Student: The target is lipoate--protein ligase from Thermoprotei: MLRKFVFKAKKGLIRVKVDANGTIHEIQITGDFFIYPEEALPLLEKKLIGTPYEKEEVKRAISSFVRENNVQMPFVTEEDFVRAIMGES

The starting antibody Fv, with heavy (HC) and light (LC) chains each numbered sequentially, is: VH: QVQLVQSGAEVKKPGASVKVSCKASGYLSISDVIHWVRQAPGQGLEWMGYILLPIGDTNYHQNFKDRVTMTRDTSISTAYMELSRLRSDDTAVYYCARGKDDYSPWGALAPWGQGTTVTVSS VL: DIVMSQSPSSLSASVGDRVTITCKSSQSIYSTVYEKYYLAWYQQKPGKSPKLLIYWADTLDSGVPDRFSGSGSGTDFTLTISSLQPEDFATYYCQQYYNGITFGQGTKLEIK

This is the structural model for those sequences.
Amino acid sequence: MLRKFVFKAKKGLIRVKVDANGTIHEIQITGDFFIYPEEALPLLEKKLIGTPYEKEEVKRAISSFVRENNVQMPFVTEEDFVRAIMGES
Amino acid sequence: QVQLVQSGAEVKKPGASVKVSCKASGYLSISDVIHWVRQAPGQGLEWMGYILLPIGDTNYHQNFKDRVTMTRDTSISTAYMELSRLRSDDTAVYYCARGKDDYSPWGALAPWGQGTTVTVSS
Amino acid sequence: DIVMSQSPSSLSASVGDRVTITCKSSQSIYSTVYEKYYLAWYQQKPGKSPKLLIYWADTLDSGVPDRFSGSGSGTDFTLTISSLQPEDFATYYCQQYYNGITFGQGTKLEIK
Repeated sequence: MLRKFVFKAKKGLIRVKVDANGTIHEIQITGDFFIYPEEALPLLEKKLIGTPYEKEEVKRAISSFVRENNVQMPFVTEEDFVRAIMGES
Repeated sequence: QVQLVQSGAEVKKPGASVKVSCKASGYLSISDVIHWVRQAPGQGLEWMGYILLPIGDTNYHQNFKDRVTMTRDTSISTAYMELSRLRSDDTAVYYCARGKDDYSPWGALAPWGQGTTVTVSS
Repeated sequence: DIVMSQSPSSLSASVGDRVTITCKSSQSIYSTVYEKYYLAWYQQKPGKSPKLLIYWADTLDSGVPDRFSGSGSGTDFTLTISSLQPEDFATYYCQQYYNGITFGQGTKLEIK
């Protein structure tokens, strides 16, 4: 089922298109935020494919990805991405 | 522009293991996914799995998950596929191929490596 | 796995002929995010690696001659060669990449 979310972070905007049925099948993350290294966002999108569409599973996937790849997001948090993906205000 | 160069042919006995390498040359994509596909003599194409080259995450087809290990060495832009407990019906050409999709680990595959012939015989 | 069924298994044709090869998926392979089908076509000559011809069902890969075209909707897909050339002798495979990777069984094209 395709879902579209817009999440307003303190200093940024995260847009998500997610198609999930039990697990994430397709996901696109865009918006106004900074993420380093530049390639981190496409890699995160690929890592999320096949992840169960559940808050704790998405949180775990993002947390491990950020840590393992030394990802820097100056003005948004891991929790901001989790909320954006799950459609939470 | 990207080329995939594989290691040479292998002859193995049943029960042994084989490790095939796939070196990417040219300018690296930021989200390369390397797929492994095999083709038995006179047969079609059989997908084995992928590795997300920058981070090492893998996904194996159920038929191979107990015997295949895919790894990489990012310092030399090389992916590896190791198949253990070889049987005679593992005789095939083993290909690596790059996924073209920028947003999914699934994709159309281009380019392909030249193939590595693995022969398993008693 | 999503099963991909190709037809015919083999065919013979003459240079200049229009050739069609079909591929049917066992389920939908449509992307709602991209509004395209997750379908690719490959050409493979004896002793060589497969070569990508078409992806997204109808997009020619770079350097592929425009006599090759792809089409389809639902679960039915077609590869067309508008004017067959001698170098088009090969086996052709369709591939889905909606969920996992599976290939059709192949179609062998022989030139008379």

Tutor: The structures here are models, so every effect on binding is a prediction rather than a measurement.

Student: What does LC Y98N do in CDR-L3?

Tutor: It ranks about level with the start, which we keep. LC Tyr98 rests against target His25 and makes a backbone hydrogen bond with it. Asparagine gives up the packing but still hydrogen-bonds to His25, and neighboring LC Asn99 now does too. The polar contacts may offset the missing ring.

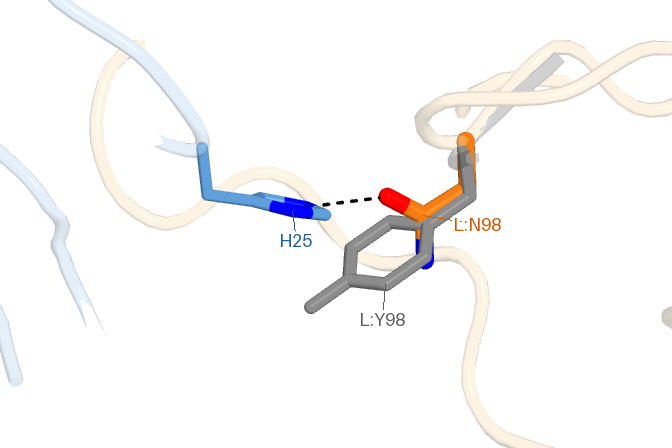
LC Y98N is shown beside target His25, with the old side chain gray, the new one orange and the target blue. Throughout, dashed lines are the polar contacts of just the one model drawn; the description keeps to bonds found in a majority of the models.

Student: What about LC V33K in CDR-L1?

Tutor: This mutant underperforms by a wide margin in silico and is dropped. LC Val33 packs against target Glu26, whereas the lysine cannot be placed reliably. A positive charge near a glutamate sounds attractive, but this spot may need a branched, nonpolar side chain instead.

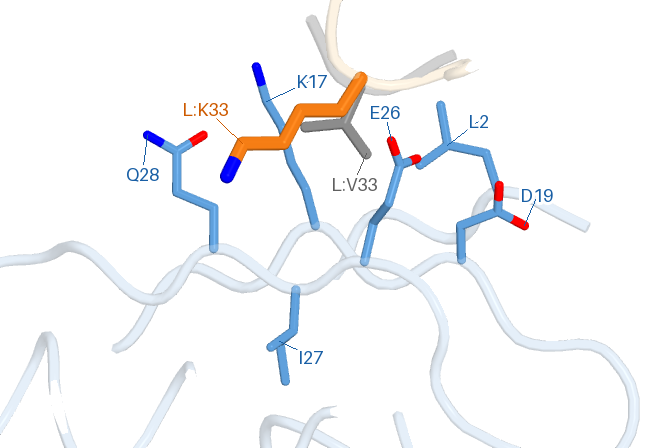
LC V33K is shown among target Leu2, Lys17, Asp19, Glu26, Ile27 and Gln28.

Student: How does LC T32S+E35G fare in the same loop?

Tutor: The prediction is essentially unchanged, so neither substitution stays. LC Thr32 hydrogen-bonds to target Asp19, while serine only grazes target Leu2, Asp19 and Glu26. LC position 35 has no consistent contact as glutamate or glycine. The Asp19 bond may be dispensable, though the paired substitutions could mask each other.

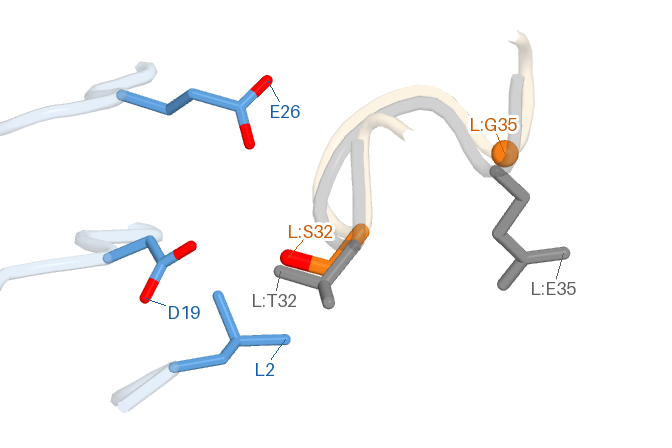
LC T32S+E35G is shown with target Leu2, Asp19 and Glu26.

Student: And arginine at the valine position, LC V33R?

Tutor: It ranks worse than the start, so valine remains. The valine's packing on target Glu26 gives way to an arginine whose placement is uncertain. The predicted loss is smaller than with lysine, but both suggest that a long, positive side chain fits poorly here.

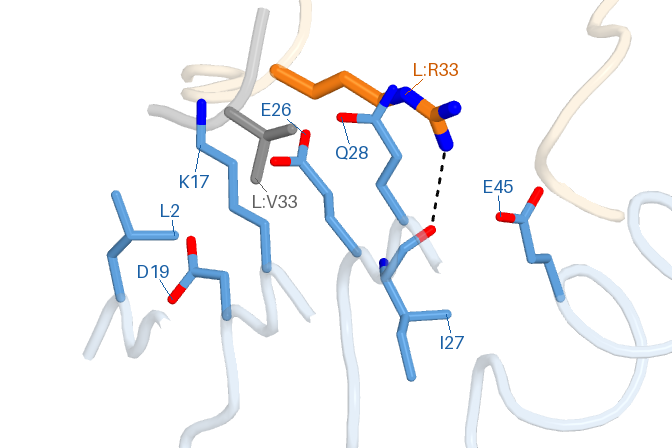
LC V33R is shown among target Leu2, Lys17, Asp19, Glu26, Ile27, Gln28 and Glu45.

Student: What happens with HC S29K in CDR-H1?

Tutor: It comes out ahead in the prediction and becomes the best design so far. HC Ser29 has no lasting contact, but the longer lysine reaches target Glu39 and packs against it. Their opposite charges may help, although no salt bridge appears. Elsewhere, LC Tyr34 gains packing on target Gln28 and LC Tyr98 loses its backbone bond to target His25, so the effect may not be purely local.

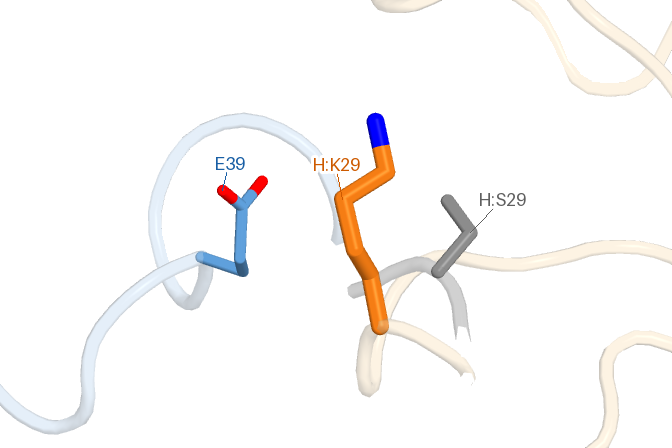
HC S29K is shown with target Glu39.

Student: With that lysine in place, what does HC Y103H + LC T32L do?

Tutor: The pair brings a predicted gain, and both substitutions carry forward. In CDR-H3, HC Tyr103 only brushes target Ile27, Glu45 and Lys46, while histidine hydrogen-bonds to Glu45 on a helix. LC Thr32, which by now just skims target Leu2, Asp19 and Glu26, becomes a leucine that packs against Leu2 and makes a backbone hydrogen bond with Glu26. A donor for a carboxylate and a nonpolar partner for a leucine both make chemical sense, but neither can be credited alone.

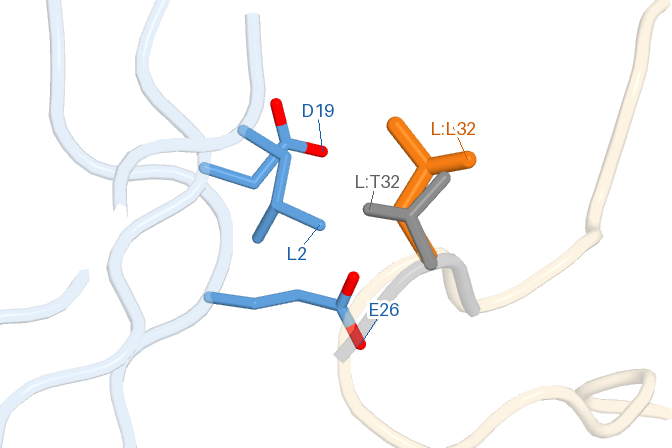
LC T32L is shown with target Leu2, Asp19 and Glu26.

Student: How about LC Y38R in CDR-L1?

Tutor: It outperforms the best design so far in silico and takes its place. LC Tyr38 lies against target Glu26 and hydrogen-bonds to it, and arginine replaces those contacts with a salt bridge. Compare LC position 33, which touches the same glutamate yet disfavors arginine. A complementary charge seems to help only where the geometry lets it pair.

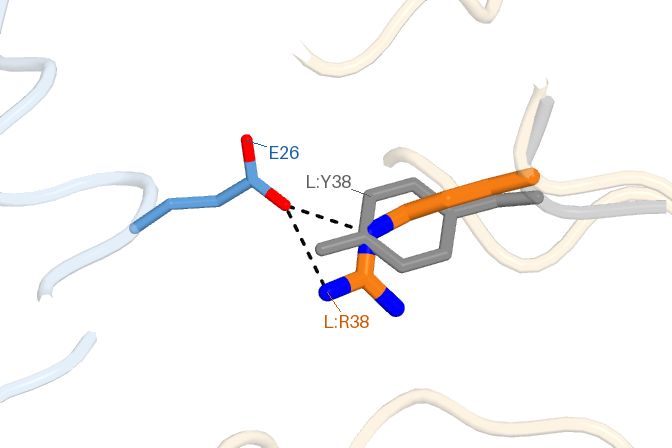
LC Y38R is shown with target Glu26.

Student: What does HC V33D do in CDR-H1?

Tutor: It ranks about the same and is not adopted. HC Val33 packs against target Lys46, and aspartate forms a salt bridge with that lysine instead. The cost of stripping water from the charges may cancel their attraction.

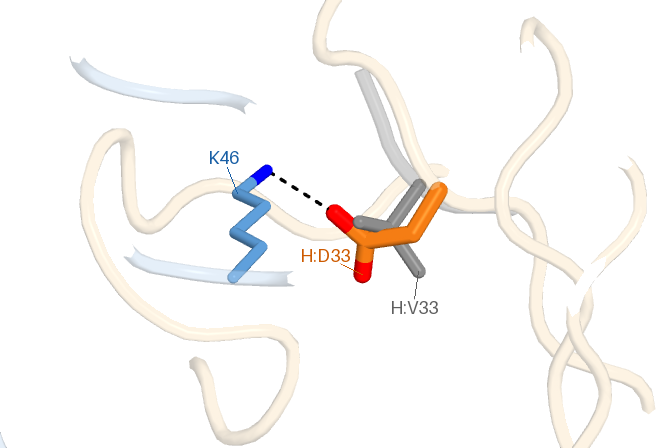
HC V33D is shown with target Lys46.

Student: And HC P105Y + LC Y98T, in CDR-H3 and CDR-L3?

Tutor: That mutant comes out behind in the prediction and is set aside. HC Pro105 sits against target Lys46 and Ile49, but tyrosine keeps only Lys46. LC Tyr98, which again has both its packing and its backbone bond to target His25, becomes a threonine that hardly reaches it. HC Pro54 also loses target Leu43, and a backbone bond to Lys46 shifts from HC Asp101 to HC Asp102. Thinner packing could explain the loss, but the blame cannot be divided between the substitutions.

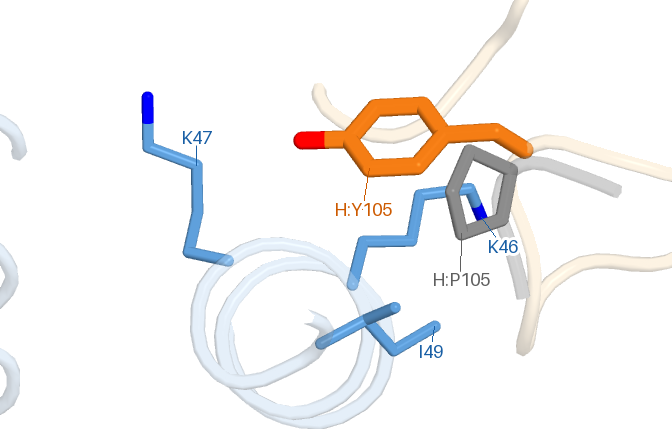
HC P105Y is shown with target Lys46, Lys47 and Ile49.

Student: What about HC S31P+S104D, in CDR-H1 and CDR-H3?

Tutor: It is roughly a tie in silico, so both serines stay. HC Ser31 hydrogen-bonds to target Glu39, packs against Pro42 and Leu43, and makes a backbone bond with Lys46. Proline holds none of these. HC Ser104 lightly touches target Lys46 and Ile49, whereas aspartate lies near the like charge of target Glu26. HC Ile30 also loses target Glu39, and HC Leu52 loses target Leu43.

In return, HC Asp32 gains packing and a salt bridge with target Lys46, and HC Asp102 gains a backbone bond to it. That may compensate, though the contacts do not fully explain the tie.

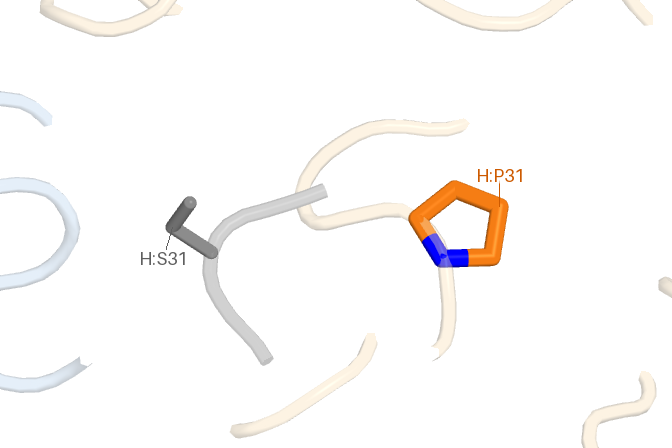
HC S31P is shown with the old binder laid onto the new pose and no target residue near enough to draw.

Student: Does HC W106Y in CDR-H3 change anything?

Tutor: The ranking hardly moves, and tryptophan is retained. HC Trp106 has only a glancing contact with target Ile49, and tyrosine has no steady one, so there is probably little to lose.

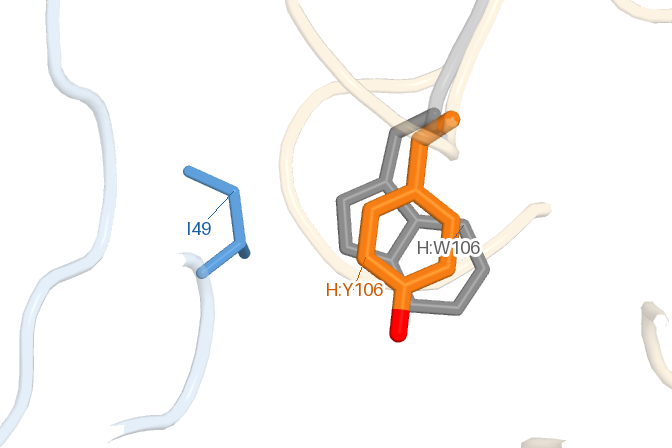
HC W106Y is shown with target Ile49.

Student: How does LC N99Q in CDR-L3 compare?

Tutor: It comes out about even in the prediction and is left out. Both amides sit at the fringe of target His25, and glutamine's extra length adds no firmer contact.

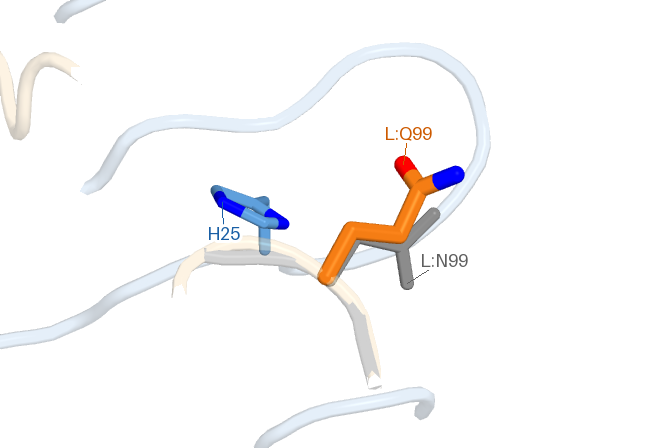
LC N99Q is shown with target His25.

Student: And next door, LC Y98F?

Tutor: There is no clear predicted gain or loss, so tyrosine stays. Phenylalanine preserves both the packing and the backbone bond with target His25, which suggests that the hydroxyl contributes little.

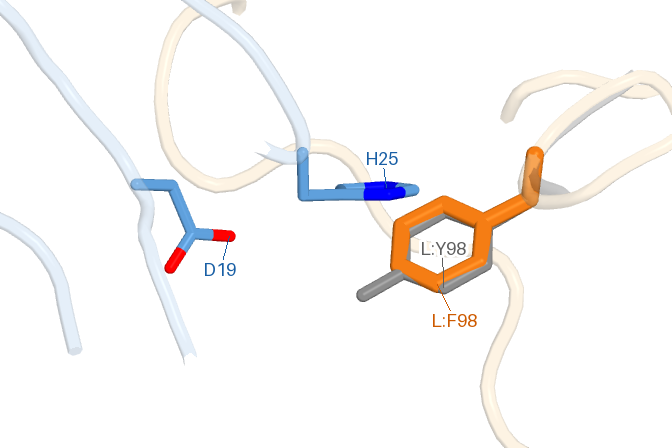
LC Y98F is shown with target Asp19 and His25.

Student: What happens with HC S31N?

Tutor: It ranks alongside the best design so far without replacing it. Asparagine loses serine's hydrogen bond to target Glu39 but keeps the packing on target Pro42 and Leu43 and the backbone bond to Lys46. As with proline, the Glu39 bond appears expendable.

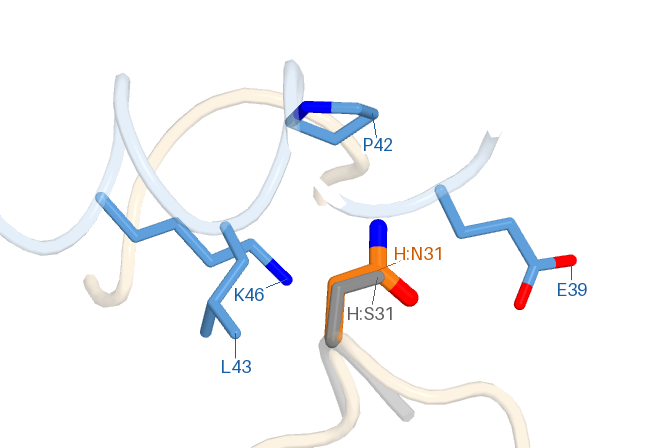
HC S31N is shown with target Glu39, Pro42, Leu43 and Lys46.

Student: What does LC V33I do?

Tutor: It ranks better and is kept. In the best design so far, LC Val33 packs against target Lys17 and Glu26. Isoleucine holds both and also reaches Leu2, Ile27 and Gln28 on the target's strands. Its extra carbon probably fills the space more fully, without the charge and flexibility of lysine or arginine. Even charged target residues offer hydrocarbon stems to pack against.

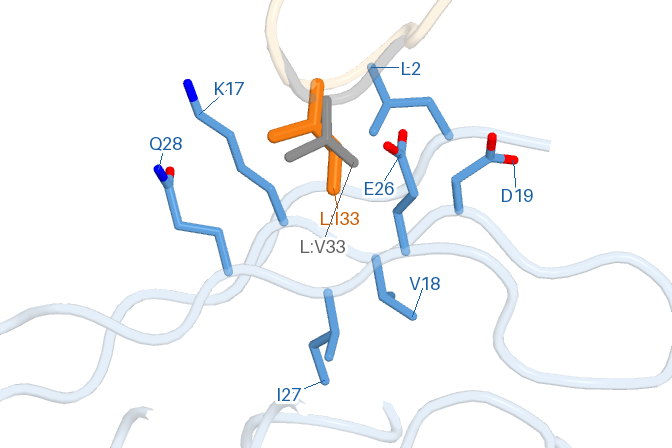
LC V33I is shown among target Leu2, Lys17, Val18, Asp19, Glu26, Ile27 and Gln28.

Student: Which design is best overall?

Tutor: The one carrying HC S29K+Y103H and LC T32L+V33I+Y38R. It ranks far better than the start, and its interface is predicted with confidence. Its sequence is: VH: QVQLVQSGAEVKKPGASVKVSCKASGYLKISDVIHWVRQAPGQGLEWMGYILLPIGDTNYHQNFKDRVTMTRDTSISTAYMELSRLRSDDTAVYYCARGKDDHSPWGALAPWGQGTTVTVSS VL: DIVMSQSPSSLSASVGDRVTITCKSSQSIYSLIYEKYRLAWYQQKPGKSPKLLIYWADTLDSGVPDRFSGSGSGTDFTLTISSLQPEDFATYYCQQYYNGITFGQGTKLEIK

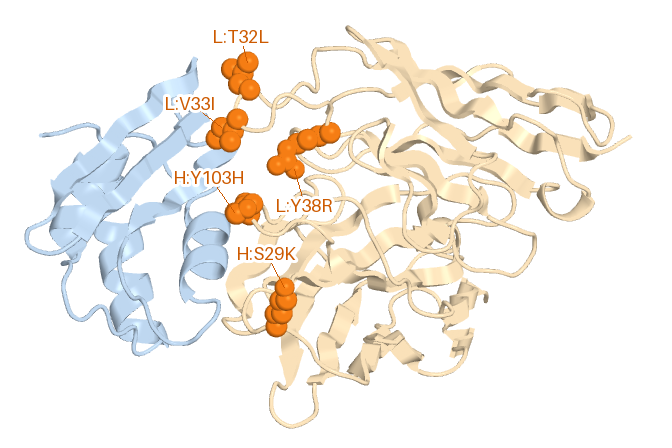
The whole final complex is shown with the target pale blue, the binder pale orange and the side chains that differ from the start as orange spheres.

Student: So what does this target want from a binder?

Tutor: On the target's strands, the predictions favor branched, nonpolar LC Ile33 and a positive LC Arg38 paired with target Glu26, which also hydrogen-bonds to LC Ser31. Near the target's loop residue Glu39, they favor the long, positive HC Lys29. Nonpolar LC Leu32 against target Leu2 and hydrogen-bonding HC His103 at target Glu45 are favored as a pair.

The modeled interface also rests on the target's helical Leu43, Lys46 and Lys47. Nonpolar HC Leu52, Pro54 and Ile55 cover Leu43, HC Asp101 and Pro105 engage Lys46, and acidic HC Asp57 pairs with Lys47. At target His25, LC position 98 accepts an aromatic ring or a hydrogen-bonding asparagine.

The predictions argue against long, positive side chains at LC position 33 and against combining HC P105Y with LC Y98T. They offer little reward for conservative swaps at the rim, such as HC position 106 or LC position 99.